Side-chain substitutions in a nanobody directed at FAD:protein FMN transferase

A surface that mixes charged side chains with small and nonpolar ones poses a chemical problem: a binder must cover the nonpolar parts without stripping water from charges it cannot pair. The site considered here, on an FAD:protein FMN transferase from Pseudomonadota, is such a surface, formed mostly of loops with short stretches of strand and helix. The binder is a 124-residue nanobody. All structures and binding effects below come from computation, and none has been measured.

Target sequence: MRRRQFVAAAGVLLTTLACASQGDGQLRARAARDGAVRVIVTLAIPGPKPPPEDAIRDAQERLIGALRGMRYADLRRFRSLPQLALTAGPDALEVLLTSPQVAAVAADSLAQPMAPGSR

Starting nanobody: QVQLVESGGGLVQAGGSLRLSCAASERIFSTSSMGWFRQAPGKEREFVAAISPSGGSTDYADSVKGRFTISRDNNKNTISLQMNSLKPEDTAVYYCAAINPFGPRSLEEDVRHWGQGTQVTVSS

Computed backbone of the complex, before any changes:
């Protein structure tokens, strides 16, 4: 009984950790390999959905301030979405992945998706 | 492993136009500024133009401002250099470059990858 519980607990923890970190781990690997990674950052903004544009702007400015002194470039702000796009070095990426101001970080391919009905 | 492939070079008369293209991998486009440098015979390689990964920021050498336009197509992973009002002093080998996105775009020491070059010759 004790061996089965330890193996099951360890297996569940390893599986959960691997699944939970897979996207972030890929971003970290790309940043380490290439020296940079392009990302879209979704901000964590409390309150109504969608957030008002003033709250979006203020949250964007706070996160940009937290990136001071780190390697990032080509920053784009979205006016009506709680998002930023930027090219992040490994140091900036780590702040983005660990900051409570950030709800999600996703890779940004910069390729335009095809519009519906477009060929 | 990383390849930058230029095309569109050739011979053109002064006052004419030419369009250069450079193809790169998606990885290069997502992580680099892209640009053009040129080298005339017997001269040092010099900066021409660059564009940020998103296309939101461009830089030009003073000698080409108003005549040359850099652009990018992120769906095709290409950059282009439209060269108008060409002069004999624009004669050079033009190199596509993938540039460190965190540094100045005009410095050769920040170039991470070079293309093989394409010849542009402007006859008087």
């Amino acid at each position: 009984m004790r061996r089965r519980q330890f193996v099951a607990a360890a297996g569940v923890l390893l599986t959960t950790l691997a699944c939970a970190s897979q996207g972030d781990g890929q971003l970290r690997a790309r940043a380490a390999r290439d020296g940079a990674v392009r990302v879209i950052v979704t901000l964590a903004i409390p309150g109504p959905k969608p957030p008002p544009e003033d709250a979006i702007r203020d949250a964007q400015e706070r996160l940009i301030g937290a990136l001071r002194g780190m390697r990032y470039a080509d920053l784009r702000r979205f006016r009506s979405l709680p998002q930023l796009a930027l090219t992040a070095g490994p140091d900036a990426l780590e702040v983005l992945l660990t900051s409570p101001q950030v709800a999600a970080v996703a890779a940004d391919s910069l390729a335009q998706p095809m519009a519906p009905g477009s060929r | 492993q990383v390849q930058l492939v230029e095309s569109g070079g050739g011979l053109v008369q002064a006052g004419g136009s030419l369009r250069l293209s450079c193809a790169a991998s998606e990885r290069i486009f997502s992580t680099s500024s892209m640009g053009w440098f040129r080298q005339a015979p017997g001269k040092e390689r010099e900066f021409v133009a660059a564009i940020s990964p998103s296309g939101g920021s461009t830089d030009y050498a003073d000698s080409v401002k108003g005549r040359f336009t850099i652009s990018r197509d992120n769906n095709k992973n290409t950059i282009s250099l439209q060269m108008n009002s060409l002069k004999p002093e624009d004669t050079a080998v033009y190199y596509c470059a993938a540039i460190n996105p965190f540094g100045p775009r005009s410095l050769e020491e920040d170039v991470r990858h070079w293309g093989q070059g394409t010849q542009v010759t402007v006859s008087s």

Numbering is sequential along each chain and follows no antibody scheme. Every substitution is in the binder, and each step is compared with the template, the best design up to that point.

In the starting model, binder R27 in CDR1 forms a salt bridge with target D34 while lying near the like charge of target R33. In CDR2, binder S52 and S54 hydrogen-bond to target D74. In CDR3, binder F102 lies against target A36, R71 to A73 and T87 to G89. The binder's framework residues N74 and N75 hydrogen-bond to the target backbone at L110 and Q112, respectively.

Step 1, S30I/T31I/R112W, is predicted to be beneficial. In CDR1, binder S30 only grazes target R38 and L110, whereas I30 packs against both. Binder T31 rests on target A36, and I31 extends that contact to target D34 and V37. In CDR3, binder R112 gives up a hydrogen bond to the target D34 backbone, and W112 lies on target G35, where the lack of a side chain can suit a flat ring. Added nonpolar contact plausibly explains the gain, though the three contributions cannot be separated. This variant becomes the template.

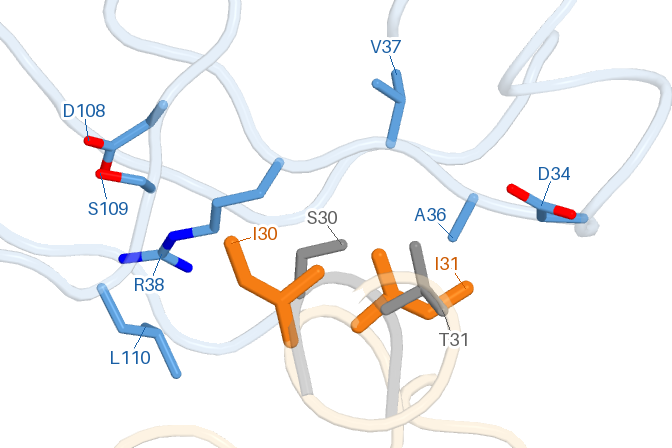
T31I and S30I beside target D34, A36, V37, R38 and L110, with old side chains in gray, new ones in orange and target residues in blue. Only one of the repeated predictions is pictured each time, with dashes for its possible hydrogen bonds; the text counts only contacts that most of the models share.

Step 2 introduces R27Y/I30Y/S54R, and predicted affinity is much lower. The substitutions remove the salt bridge to target D34, put a bulky ring where isoleucine meets target R38 and L110, and take away a hydroxyl beside target D74. The variant has no reliable modelled pose, so its new contacts are unknown. The template is kept.

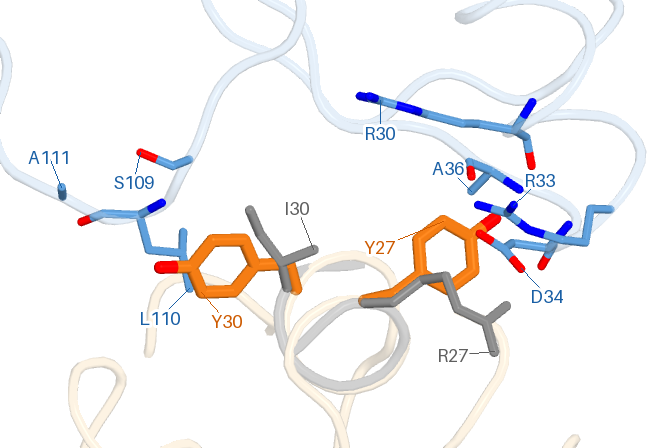
I30Y and R27Y overlaid on the template's pose, near target R33, D34, S109 and L110.

For step 3, P101L/F102S/W112H, the predicted effect is strongly negative, and the template stands. All three positions are in CDR3, where P101 packs on target T87, F102 covers the neighboring patch and W112 covers target G35. No binding geometry emerges with confidence, but serine is presumably too small and polar to replace the phenyl ring, and losing proline may loosen the loop.

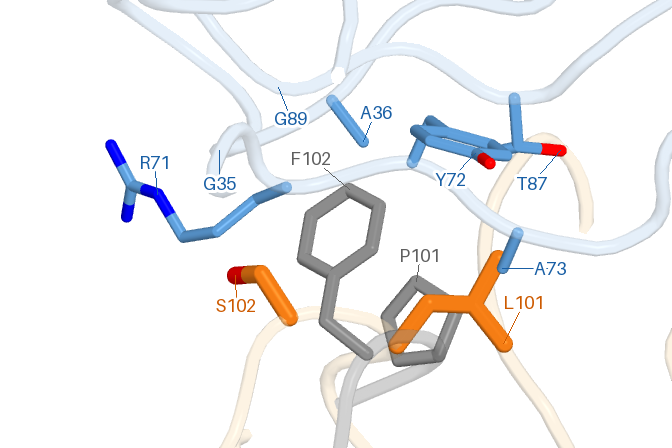
F102S and P101L overlaid on the template's pose, near target A36, R71, Y72, A73 and T87.

Step 4, I31K/P101R/F102Y, is predicted to be highly deleterious and is not retained. It places positive charges where the template makes nonpolar contact with target A36, V37 and T87, and adds a hydroxyl to the ring at binder position 102. Shedding water from these groups could be costly, although the model cannot place the variant dependably.

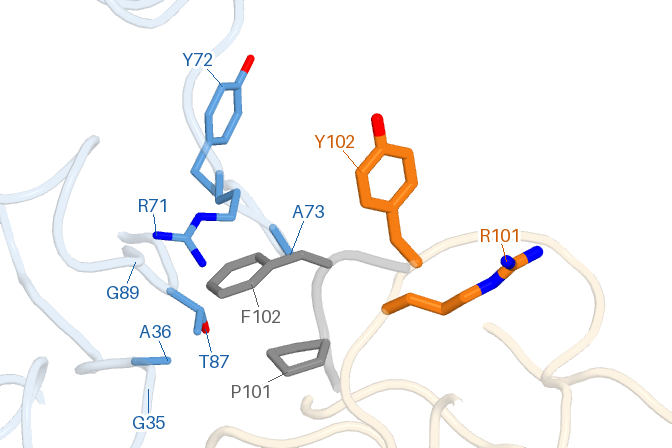
F102Y and P101R overlaid on the template's pose, near target A36, R71, Y72 and T87.

With I30S/P53L/W112R in step 5, predicted affinity is lower, and the template is unchanged. Two substitutions restore starting residues, giving up the isoleucine against target R38 and L110 and the tryptophan on target G35. The third replaces a CDR2 proline that touches target D74. The pose is uncertain, and the result may reflect the two reversions without saying anything about leucine itself.

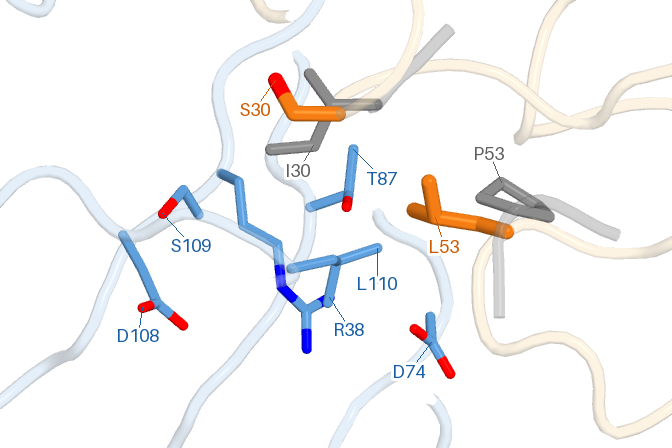
P53L and I30S with target R38, D74, T87 and L110.

Step 6 combines R27I/S54A/F102Y, with a strongly negative predicted effect. Isoleucine cannot pair with the charge of target D34, alanine has no hydroxyl to offer target D74, and tyrosine alters the ring lying against target R71 to A73. Without a trustworthy pose, any of these remains a possible cause. None is carried forward.

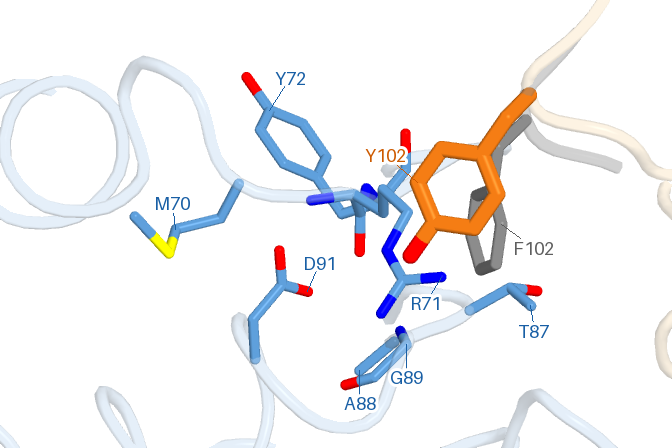
F102Y overlaid on the template's pose, near target R71, Y72, T87, A88 and G89.

In step 7, F29M/S54H/W112H is predicted to be deleterious, so the template stays. Binder F29 has no stable target contact in this template, though it might support the shape of CDR1. Histidine is bulkier than the serine bonded to target D74, and smaller and more polar than the tryptophan on target G35. Either mismatch could matter, but the variant's placement is unresolved.

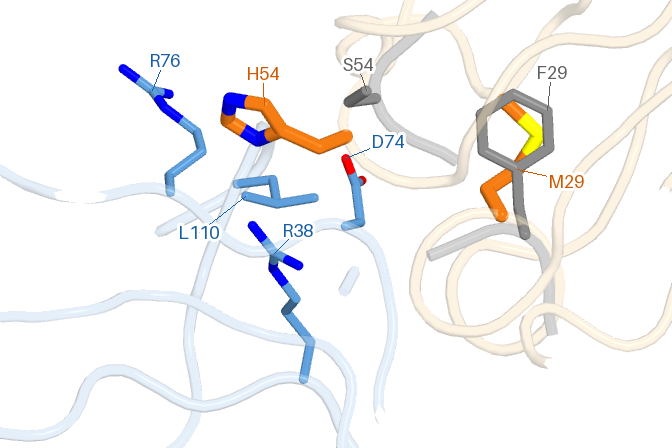
S54H and F29M with target R38, D74, R76 and L110.

Step 8 makes R27P/S54A/F102I, and predicted affinity falls sharply. Again the side chains that pair with target D34 and D74 are removed, and proline also constrains the CDR1 backbone. Isoleucine keeps binder position 102 nonpolar, but its branched shape may not cover the same patch as a ring. No credible complex is obtained, and the template is retained.

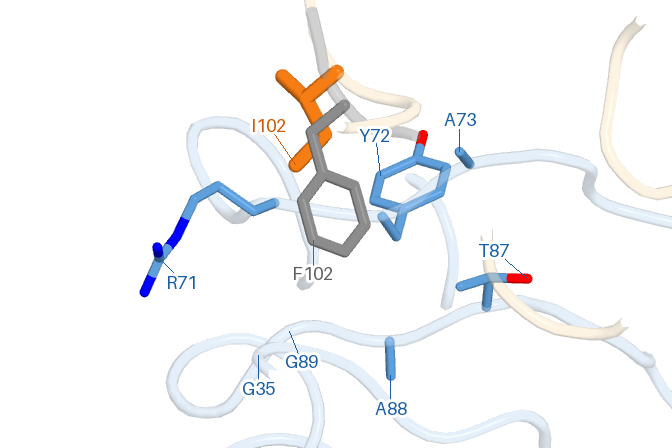
F102I overlaid on the template's pose, near target R71, Y72, A73 and T87.

The predicted effect of step 9, I30D/I31F/F102Y, is strongly negative. Aspartate might in principle pair with target R38, but it offers little to target L110, and phenylalanine may crowd the space that isoleucine fills against target A36 and V37. These are inferences from the template, since the variant has no settled pose. It is set aside, like both earlier variants containing F102Y.

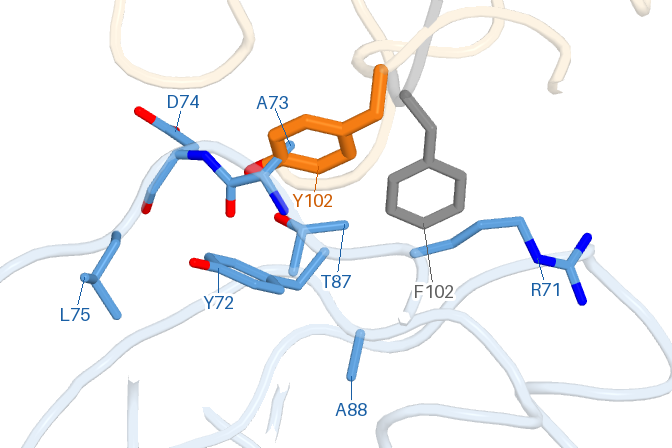
F102Y overlaid on the template's pose, near target R71, Y72, A73, D74 and T87.

Step 10, R27L/F29R/P101T, is predicted to be markedly deleterious and leaves the template in place. Leucine removes the like-charge encounter with target R33, but also the salt bridge to target D34. Arginine replaces an aromatic CDR1 residue, and threonine replaces the rigid proline on target T87. The pose is poorly defined, and altered loop shape could matter as much as lost contact.

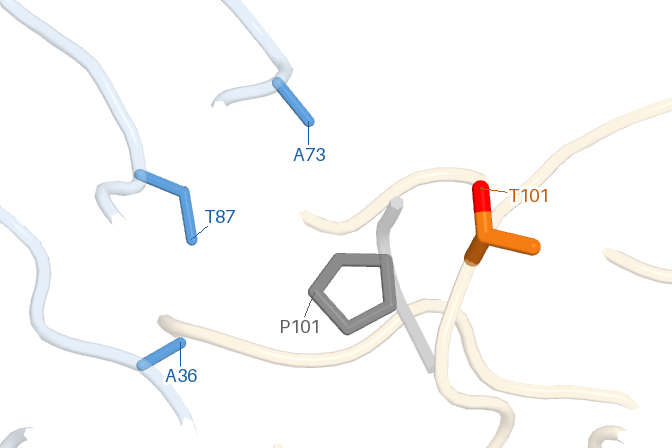
P101T overlaid on the template's pose, near target A36, A73 and T87.

Step 11 tests R27E/I31Y/P53H, for which predicted affinity is far lower. The charge reversal could favor target R33 but would oppose target D34. Larger, polar rings also replace the isoleucine on target A36 and V37 and the proline beside target D74. The model gives no firm placement to distinguish repulsion from crowding, and the template is kept.

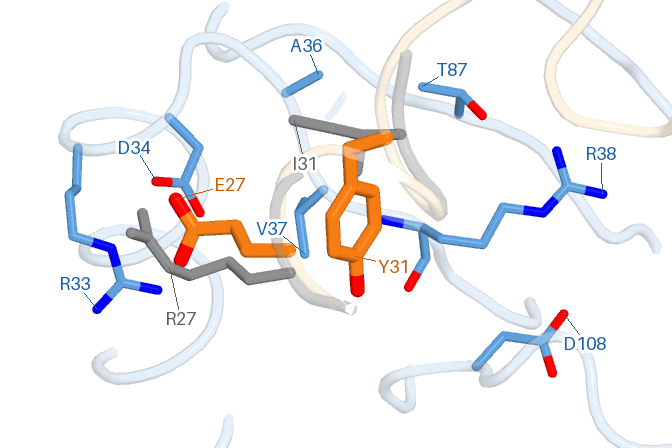
I31Y and R27E overlaid on the template's pose, near target R33, D34, A36 and V37.

Step 12, S52N/P53L/L107S, is predicted to be highly beneficial. Binder P53 touches only target D74, whereas L53 also packs against target R38 and L110, the residues already met by binder I30. Binder I31 gains contact with target T87. Binder S52 has no stable contact in the template and N52 only brushes target D74, while CDR3 position 107 makes no lasting contact as either leucine or serine. The hydrogen bonds from binder S54 to target D74 disappear, so they are evidently dispensable in this arrangement.

Leucine extending the nonpolar patch is the most visible explanation, although no variant isolates it. Its different showing in step 5 may reflect the absence there of binder I30 and W112. All three substitutions enter the new template.

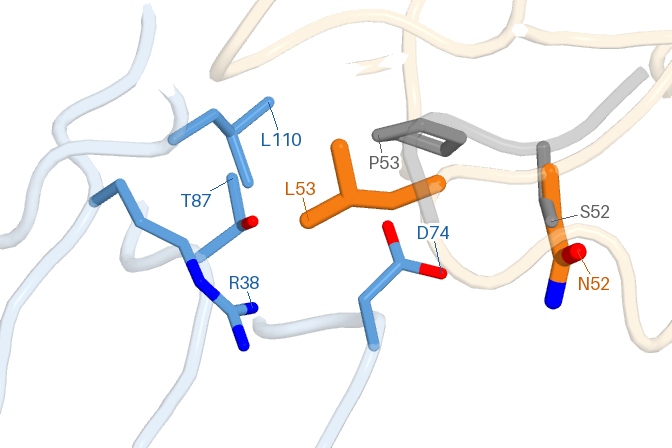
P53L and S52N with target R38, D74, T87 and L110.

For R27Y/I30Q/I31L in step 13, the predicted effect is strongly negative, and the new template holds. The salt bridging arginine beside target D34 is lost, and a polar amide replaces the isoleucine now packed on target R38, S109 and L110. Leucine preserves the size of binder I31 but branches differently, which may matter against target A36, V37 and T87. The variant's own contacts cannot be established.

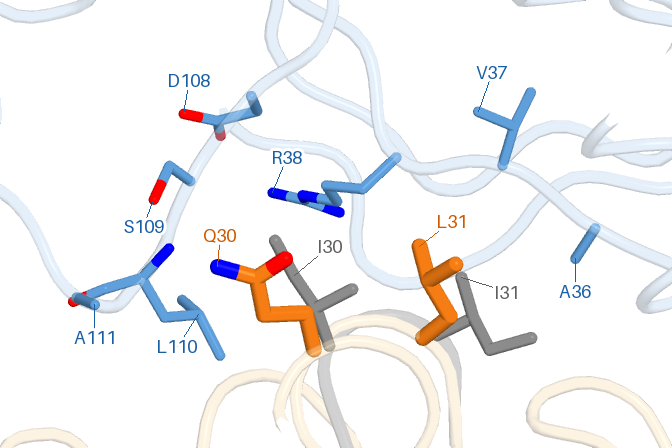
I31L and I30Q overlaid on the template's pose, near target A36, V37, R38 and L110.

Step 14 applies E26Y/I30V/F102V, and predicted affinity is much lower. In the template, E26 of CDR1 hydrogen-bonds to target S109 and the target L110 backbone, a role that tyrosine may be unable to fill. Both valines shorten side chains that pack on the target, probably leaving gaps, though the pose is too uncertain to show this. The substitutions are dropped.

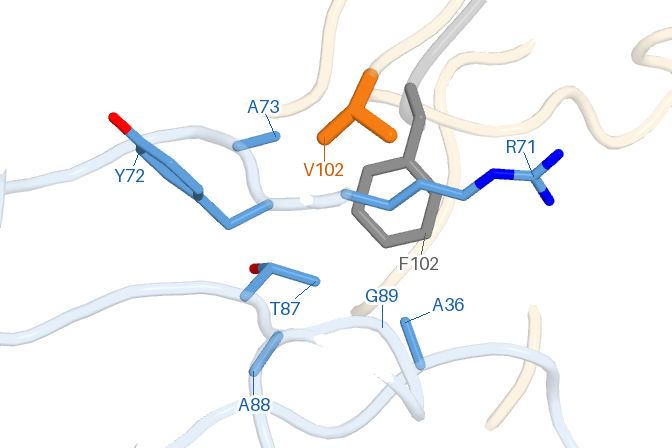
F102V with target A36, R71, Y72, A73 and T87.

Step 15, I30R/L53P/G55D, is predicted to be strongly deleterious. Binder R30 forms a salt bridge and a backbone hydrogen bond with target D108 and still touches target S109, but loses the packing of isoleucine on target R38 and L110. Binder P53 also leaves those two residues and scarcely reaches target D74. Position 55 in CDR2 has no stable contact before or after. Elsewhere, binder N52 gains a hydrogen bond to target D74 and binder S54 packs on it, while binder F102 loses target T87. The new polar contacts apparently fail to compensate for the lost packing, and the template is retained.

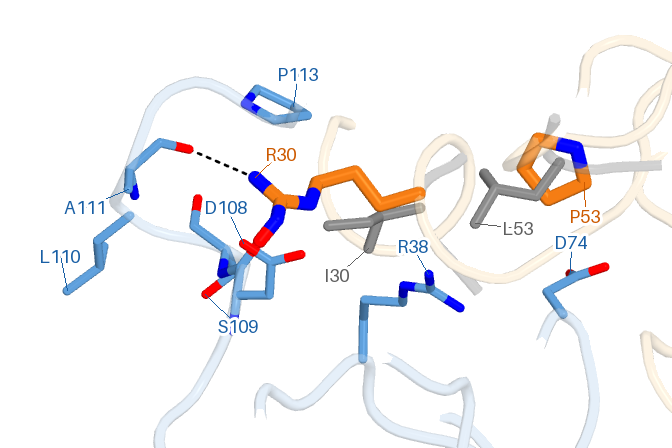
I30R and L53P with target R38, D74, D108, S109 and L110.

Step 16, E26H/L53D/W112Y, has a large negative predicted effect and is not adopted. Histidine replaces the carboxylate bonded to target S109 and L110, and tyrosine offers less ring surface to target G35 and A36. Aspartate puts a negative charge beside target D74 in place of leucine's nonpolar contacts. Repulsion there is plausible, but no dependable pose is available to confirm it.

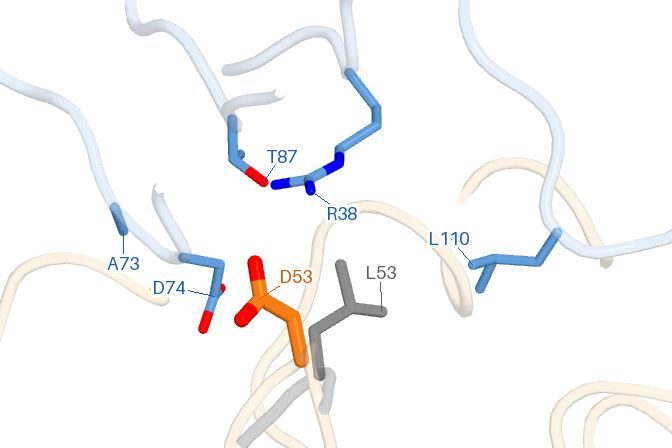
L53D overlaid on the template's pose, near target R38, D74, T87 and L110.

The best design overall is that of step 12, carrying S30I/T31I/S52N/P53L/L107S/R112W. Its predicted affinity is much higher than that of the starting nanobody, and its interface is modelled with moderate confidence.

Final nanobody: QVQLVESGGGLVQAGGSLRLSCAASERIFIISSMGWFRQAPGKEREFVAAINLSGGSTDYADSVKGRFTISRDNNKNTISLQMNSLKPEDTAVYYCAAINPFGPRSSEEDVWHWGQGTQVTVSS

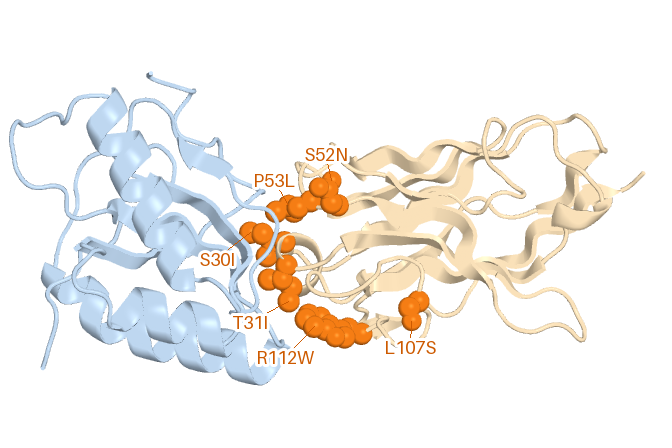
The whole final complex, with the target in pale blue, the binder in pale orange and side chains that differ from the start as orange spheres.

For this target, the predictions favor close nonpolar packing with a few polar contacts alongside. Binder positions 30 and 53 suit aliphatic side chains, isoleucine and leucine, that together cover target R38 and L110; binder F29 and N74 also rest on the latter. Isoleucine at binder position 31 spans target D34, A36, V37 and T87. In CDR3, the favored arrangement is proline at 101 on target T87, phenylalanine at 102 against target A36, R71 to A73, T87 and G89, and tryptophan at 112 over target G35 and A36. The polar contacts to preserve are binder R27 with target D34 and binder E26 with target S109 and L110.

The predictions disfavor variants that put charges or larger rings at binder positions 30, 31 and 53, remove R27, or replace F102, even with tyrosine. They also argue against trading packing for polar contacts with target D74 or D108. Because every step changes three residues, these preferences are inferred from combinations and are not established for any single position.